# A nanobody against uroporphyrinogen-III C-methyltransferase

The target is uroporphyrinogen-III C-methyltransferase from Cytophagales, possibly just one domain of it. The site combines a glutamate-bearing helix, a neighboring strand and several loops.

Target sequence: MNSPKLTLVGAGPGDPELITLKAIKALKSADVVLYDHLASQDLLEYAETAELVYVGKRGHKRGISQEQINELIVEKAFEKGHVVRLKGGDPFVFGRGVEEINFVTERGIPASYIPGVSSVNSIGLSGIPLTDRNSADGYWVITGHKKDGSLSSDIALASQSNSTLVILMGMSKLAEIEAIFSSQERTNVPVAIIQHVSTQNEKLAIGTVGSLVALAEENELTNPAVIVIGEVVNALKNGFGEALKEQISIYQRVA

Starting nanobody: QVQLQESGGGLVQAGGSLRLSCAASGSTDGINIMGWYRQAPGKQRELVAHSFISGKTGYADSVKGRFTISRDNAKNTVYLQMNSLKPEDTAVYYCNAKQFPSSYTVYDYWGQGTQVTVSS

Backbone model:
Amino acid sequence: MNSPKLTLVGAGPGDPELITLKAIKALKSADVVLYDHLASQDLLEYAETAELVYVGKRGHKRGISQEQINELIVEKAFEKGHVVRLKGGDPFVFGRGVEEINFVTERGIPASYIPGVSSVNSIGLSGIPLTDRNSADGYWVITGHKKDGSLSSDIALASQSNSTLVILMGMSKLAEIEAIFSSQERTNVPVAIIQHVSTQNEKLAIGTVGSLVALAEENELTNPAVIVIGEVVNALKNGFGEALKEQISIYQRVA
Amino acid sequence: QVQLQESGGGLVQAGGSLRLSCAASGSTDGINIMGWYRQAPGKQRELVAHSFISGKTGYADSVKGRFTISRDNAKNTVYLQMNSLKPEDTAVYYCNAKQFPSSYTVYDYWGQGTQVTVSS
Repeated sequence: MNSPKLTLVGAGPGDPELITLKAIKALKSADVVLYDHLASQDLLEYAETAELVYVGKRGHKRGISQEQINELIVEKAFEKGHVVRLKGGDPFVFGRGVEEINFVTERGIPASYIPGVSSVNSIGLSGIPLTDRNSADGYWVITGHKKDGSLSSDIALASQSNSTLVILMGMSKLAEIEAIFSSQERTNVPVAIIQHVSTQNEKLAIGTVGSLVALAEENELTNPAVIVIGEVVNALKNGFGEALKEQISIYQRVA
Repeated sequence: QVQLQESGGGLVQAGGSLRLSCAASGSTDGINIMGWYRQAPGKQRELVAHSFISGKTGYADSVKGRFTISRDNAKNTVYLQMNSLKPEDTAVYYCNAKQFPSSYTVYDYWGQGTQVTVSS
């Protein structure tokens, strides 16, 4: 009977080849793997001896709650030993990994964390660097809406900076984001919307933030998507950056 | 919308063999993982083996070397060849299938189970 433990594992942004060696080792040693649809199904093949437990959305039905996932982790850890919680991207980048670790450690279950490649760090695959010395002093990664559903006020602060703004979960707030930049007379700042980054289903649309709503609607972009605002969108000049973008199955640039 | 039909269970003497089969029917597109679990009386359900659509397989340590899972992807059917059976293998064996019809939809199906009894 194995000692209970939790390993919180980042699965990466979608491409199974972006999994880490530590994640592979954890999956191979797992007694139980809890996963949802955000982790590539190809990664489950590494869990040769583990029970595989799906904890996400089930067809048209809402999946189990985060509270139920937390209880299940504890239950499986005591019943089976080593639980691997396989989460899309990186568990500490808007992945609720802190909640899961705090819950199990409060109950005497040791936990560890293995980082994954975040969708934030994967935008380079779409030919868009996160930073560039000539284009950005840094970057902000901000949720598009807060727990109460409202837009994060930090977006307005970031819009005044020389930084790249990366917005996650922002597709329901496009009009508000557009209005913020328009109110500051910054409608010509480049923007990219990257749906399903790193996957074969990736869509990329590039334009200016003053036309953000139109850009999304005309290209039928939906969640999950990353919105990138800043001069970095066009920082890769002539050849290399455009070649990367043209490999994307749906790519649209609006002047 | 997927139904799983197990067959092949029964009574066998220790050291003997059985072959279980599980056929998936209905809307079977996107079934990528098929496998076998078992549950003995008074015990938790446990993994026996699983087969991925890629051809890769995995086994619980308790059955490795004795059981072989195989799969016919064209028929959406998975087989479990159980050799060198022990009384400890006595359980209800359940077929499981995981269906991924899109990147945002996952369905998880279970059969009704088939009894395997290994007598000494």

Every structure and binding effect described here is computed, and none is measured. Residues are numbered sequentially along each chain, without an antibody numbering scheme. Each mutant is compared with the parent, the best design so far.

## F100Q

What happens when Phe100 in the nanobody's CDR3 becomes glutamine? The mutant is predicted to bind better and becomes the parent.

The phenyl ring rests against target Tyr35 and Gln41. Glutamine gives up Tyr35, but stays against Gln41 and hydrogen-bonds to its backbone, which phenylalanine's side chain cannot do. That bond plausibly outweighs the losses, which include a hydrogen bond from binder Tyr104 to target His196.

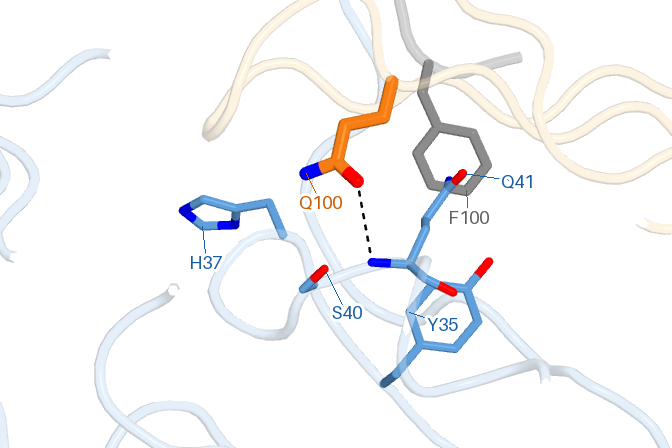
F100Q, with the old side chain in gray, the new one in orange, and target Tyr35, His37, Ser40 and Gln41 in blue. In every panel, a dashed line is a polar contact in that particular model; the description keeps to bonds found in a majority of the models.

## F52E

How does glutamate fare in place of Phe52 in CDR2? Predicted binding is far worse, so the parent stays.

Phe52 lies against Leu44 and Glu45 on the target helix. The mutant cannot be placed reliably, so its contacts are unknown. The swap probably removes hydrophobic cover from the leucine while bringing like charges together.

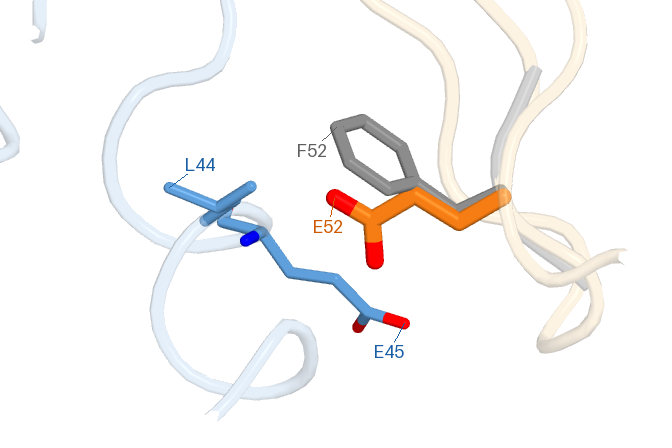
F52E, laid onto the parent's pose beside target Leu44 and Glu45.

## I33T+K98W+Q99I+S103Y

What if I33T in CDR1 joins K98W+Q99I+S103Y in CDR3? This mutant is predicted to bind far worse and is dropped.

In the parent, Ile33 meets target Leu44, and Lys98 lies against target Leu52 and hydrogen-bonds to its backbone. Binder Gln99 grazes target Gln41, while binder Ser103 touches target Thr199. No dependable pose emerges for the mutant. Bulky tryptophan could disrupt the bond to the strand, but no swap can be blamed individually.

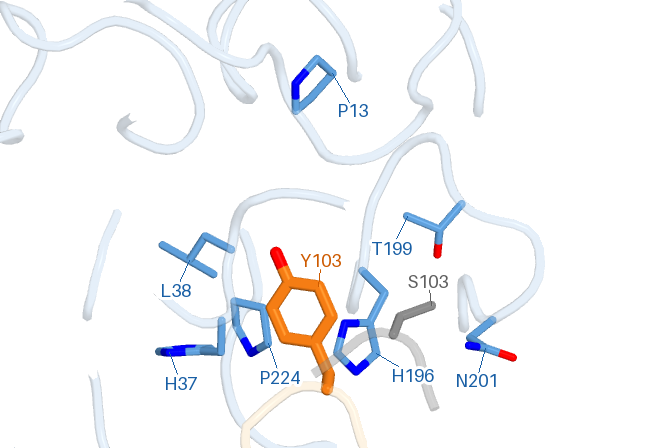
S103Y, shown with target residues including His196, Thr199 and Asn201.

## S102E+S103F+Y104Q

What comes of rewriting the middle of CDR3 with S102E+S103F+Y104Q? Better binding is predicted, and all three swaps carry forward.

Binder Phe103 keeps serine's contact with target Thr199 and also reaches Gly14, where the lack of a side chain may let a ring approach closely. Binder Gln104 retains target Leu38 and Pro224, trading His196 for His37. Glu102 has no lasting contact, whereas serine brushes target Asn201. The backbone of binder Gln99 also gains a hydrogen bond to target Gln41. The credit belongs to the set.

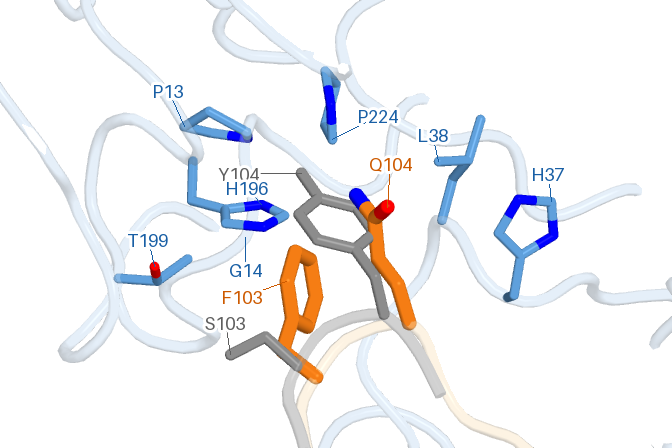
S103F+Y104Q among target Gly14, His37, Leu38, His196, Thr199 and Pro224.

## S54V+G58Y+F103H

Where does S54V+G58Y in CDR2, together with F103H in CDR3, take the design? To much worse predicted binding, leaving the parent in place.

The parent's Ser54 hydrogen-bonds to target Glu45, its Gly58 skims target Glu48, and its Phe103 covers target Gly14 and Thr199. Valine has no hydroxyl to offer the glutamate, a possible cost, though the mutant yields no trustworthy pose to check.

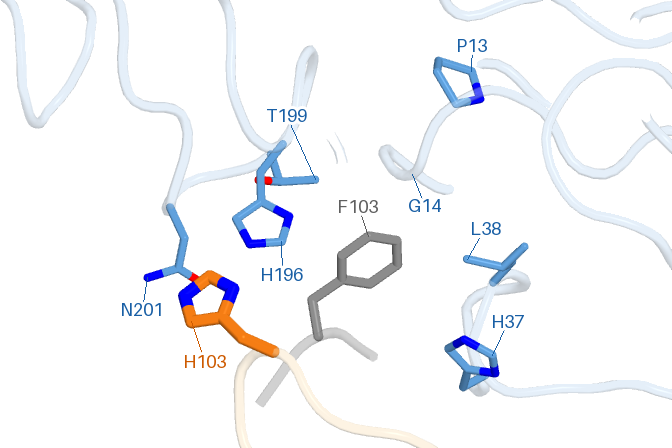
F103H, overlaid on the parent's pose near target Gly14 and Thr199.

## I33W+K56N+F103I+V106M

How does I33W+K56N+F103I+V106M, spanning all three CDRs, compare? It is predicted to bind far worse, and none of it is kept.

Asparagine cannot reproduce the salt bridge from binder Lys56 to target Glu48. The other swaps reshape side chains that already have target partners: Ile33 with Leu44, Phe103 with Gly14 and Thr199, and Val106 with His37 and Tyr54. Tryptophan or methionine may crowd the interface, but the mutant's placement is too uncertain to tell.

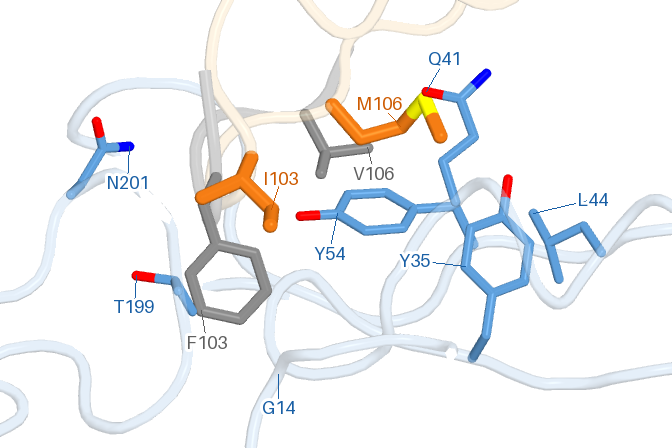
F103I+V106M, with target residues including Gly14, Tyr54 and Thr199.

## I33V+I53N+Y59S+V106I

And what of I33V+I53N+Y59S+V106I, again across all three CDRs? The prediction is worse binding, so the parent stands.

Shortened to valine, binder residue 33 leaves target Leu44 and only grazes Leu52. Binder Asn53 loses a faint contact with target Glu45, while Ser59 and Ile106 keep their predecessors' partners. Binder Phe52 and Lys56 gain some packing, but the Gln99 backbone bond to target Gln41 disappears. Losing that bond and the leucine contact may account for the decline.

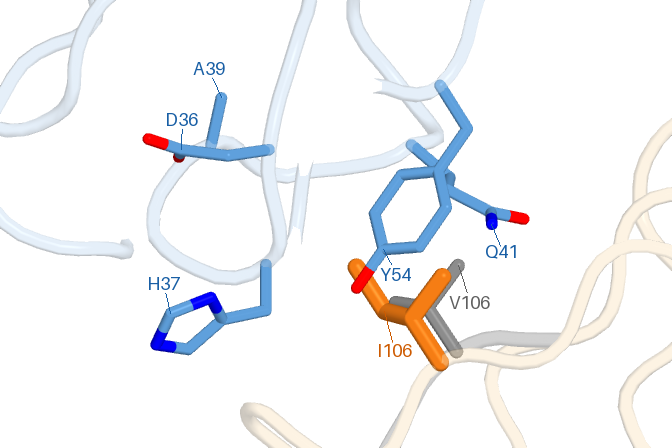
V106I beside target His37, Gln41 and Tyr54.

## F52Y+Y59R+F103Y

What follows from F52Y+Y59R in CDR2 plus F103Y in CDR3? Binding is predicted to be far worse, and the swaps are discarded.

Binder Tyr52 keeps target Leu44 and Glu45 and hydrogen-bonds to the Leu44 backbone, but loses Glu48. Binder Tyr103 holds target Thr199 while exchanging Gly14 for Asn201, and Arg59 remains at the binder's fringe. Binder His50 shifts its hydrogen bond from the backbone of target Ala50 to that of Glu48. These modest rearrangements do not explain so large a drop.

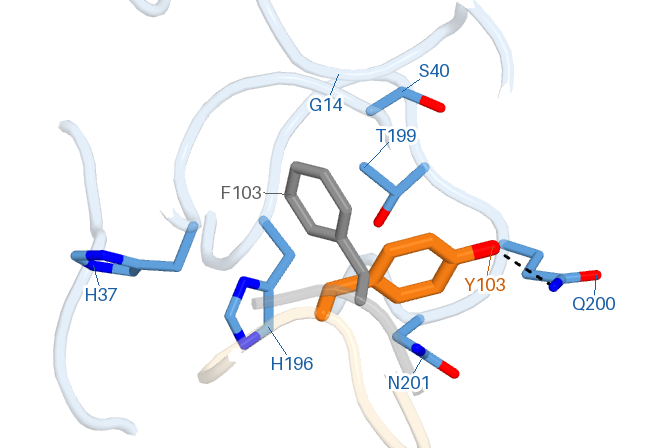
F103Y near target Gly14, Thr199 and Asn201.

## E102K

Does reversing a CDR3 charge with E102K matter? Predicted binding is about the same, and the parent keeps Glu102.

Glutamate has no steady partner here, and lysine only brushes target Asn201. The side chain probably faces mostly solvent, where either charge is comfortable.

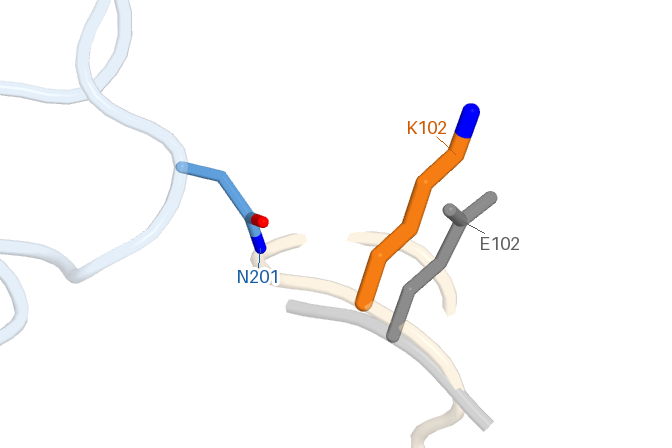
E102K with target Asn201.

## V106A

What does trimming CDR3's Val106 to alanine do? The mutant is predicted to bind better and takes over as parent.

Alanine still sits against target His37 and Tyr54, and its backbone now hydrogen-bonds to Tyr54. Binder Gln100 also gains a bond to the backbone of target Ala39. The smaller side chain seems to let the loop settle closer while preserving its packing.

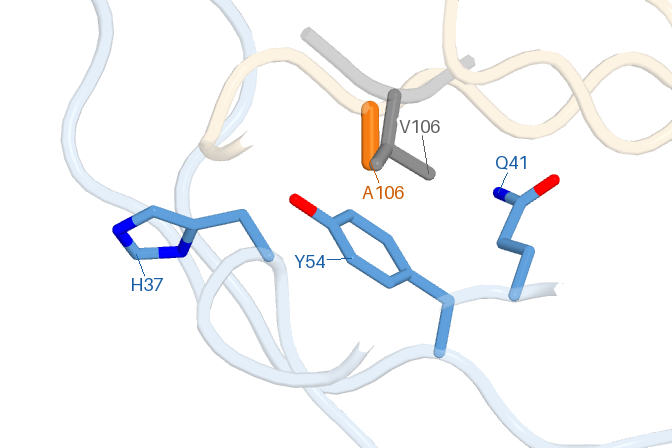
V106A beside target His37, Gln41 and Tyr54.

## T57L

What if Thr57 in CDR2 becomes leucine? Predicted binding is essentially unchanged, so threonine stays.

Either residue makes only glancing contact with target Glu48, so the added hydrophobic surface presumably finds little to cover.

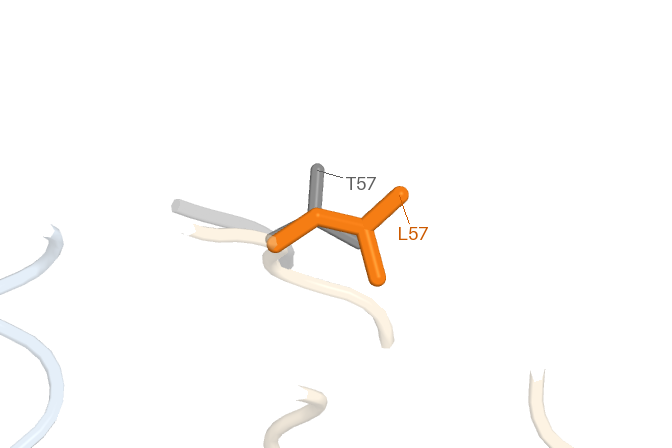
T57L, with no target residue close enough to draw.

## T57R+F103P+Q104Y+T105I

How does T57R in CDR2 combine with F103P+Q104Y+T105I in CDR3? Together they give better predicted binding, and this mutant becomes the parent.

Binder Tyr104 keeps glutamine's contacts with target Leu38 and Pro224, adds Gly14 and His196, and hydrogen-bonds to the Pro13 backbone. Binder Pro103 leaves target Gly14 to lie against Thr199 and Asn201. Binder Arg57 and Ile105 merely skim target Glu48 and His37, respectively.

Hydrogen bonds from binder Lys56 and Gln100 to the backbones of target Glu45 and Ala39 are lost. Proline may compensate by stiffening the loop and making room for tyrosine, although neither swap is tested alone.

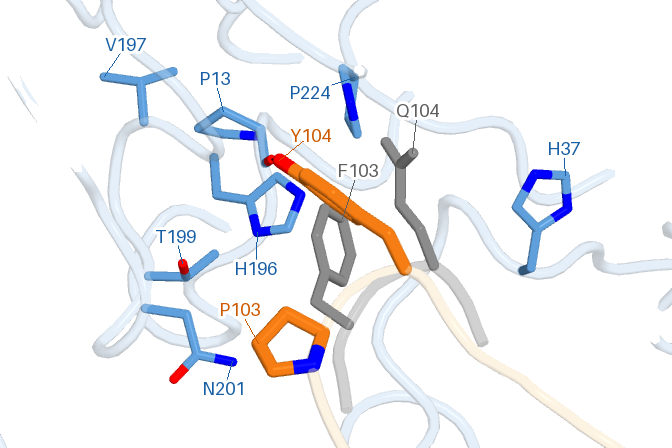
F103P+Q104Y among target Pro13, His196, Thr199, Asn201 and Pro224.

## H50L+F52D+I53L

What is the effect of H50L+F52D+I53L in CDR2? The mutant is predicted to bind far worse and is set aside.

The parent's His50 hydrogen-bonds to the backbone of target Ala50 and rests on Leu52. Its Phe52 spans target Leu44, Glu45 and Glu48, while its Ile53 hardly reaches Glu45. No reliable complex is available for the mutant, but leucine cannot make histidine's bond, and aspartate would face acidic neighbors, echoing F52E.

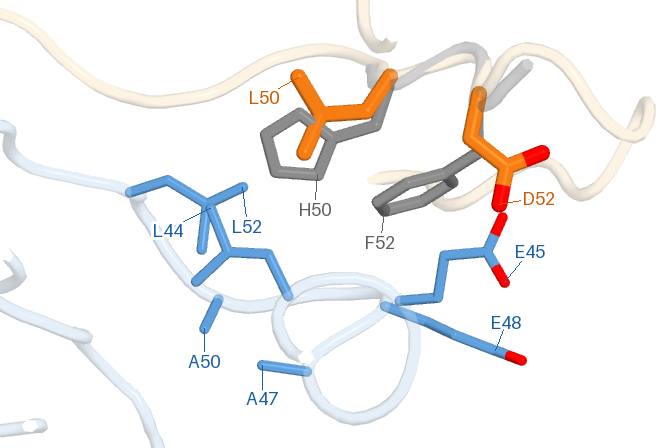
H50L+F52D, laid onto the parent's pose near target Leu44, Glu45, Glu48, Ala50 and Leu52.

## Y59K+P103A+Y104D+A106G

What happens with Y59K in CDR2 and P103A+Y104D+A106G in CDR3? Worse binding is predicted, and the parent is retained.

Binder Asp104 touches only target His37, giving up tyrosine's whole network, and binder Ala103 loses target Thr199 and Asn201. Binder Gly106 keeps the backbone bond to target Tyr54 but loses alanine's packing. New backbone-to-backbone bonds join binder Lys59 to target Glu48 and binder Gly106 to target Lys57, apparently without making up the difference.

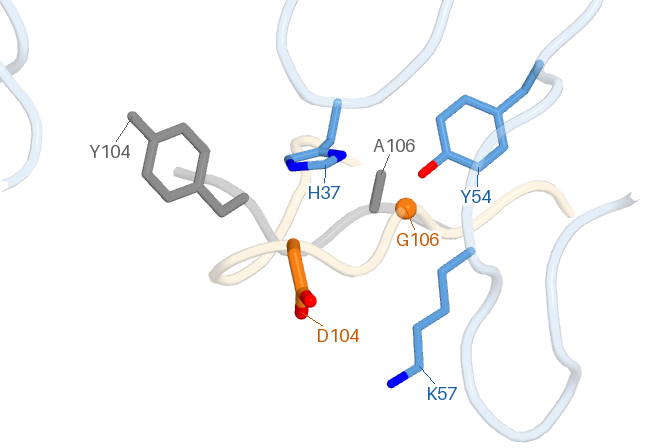
Y104D+A106G near target His37, Tyr54 and Lys57, with the parent laid onto the mutant's pose.

## The resulting design

The best design carries T57R+F100Q+S102E+S103P+T105I+V106A, with Tyr104 restored, and is predicted to bind far better than the starting nanobody.

Its sequence: QVQLQESGGGLVQAGGSLRLSCAASGSTDGINIMGWYRQAPGKQRELVAHSFISGKRGYADSVKGRFTISRDNAKNTVYLQMNSLKPEDTAVYYCNAKQQPEPYIAYDYWGQGTQVTVSS

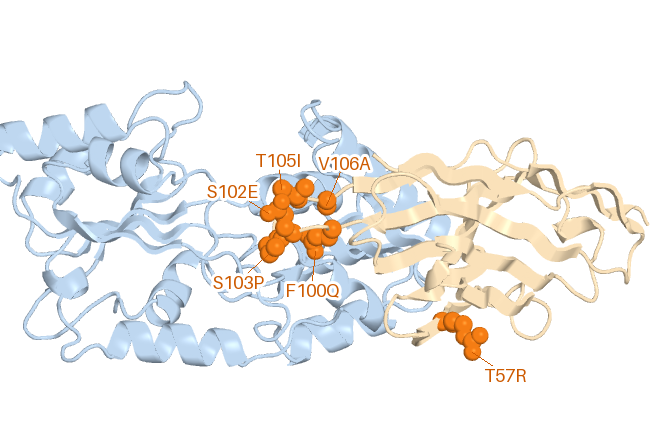
The whole final complex, with the target in pale blue, the binder in pale orange, and side chains that differ from the start as orange spheres.

## What does this target want from a binder?

Along the target's helix and strand, the predictions favor hydrophobic packing bordered by hydrogen bonds. Binder Phe52 and Ile33 cover target Leu44, binder Ser54 offers a hydroxyl to target Glu45, and binder His50 and Lys98 bond to the target backbone at Ala50 and Leu52. Of these binder positions, only Phe52 is tested alone.

In CDR3, they favor glutamine at 100 to reach the backbone of target Gln41, and a small alanine at 106 against target His37 and Tyr54. With proline at 103, tyrosine at 104 suits the target loops around Pro13, Leu38, His196 and Pro224. Binder positions 57 and 102 appear tolerant.

The predictions argue against an acidic residue at binder position 52. More tentatively, since those swaps come in groups, they also discourage replacing the binder's Ile33, removing its hydrogen-bond donors along the helix and strand, or stripping CDR3 of its packing side chains.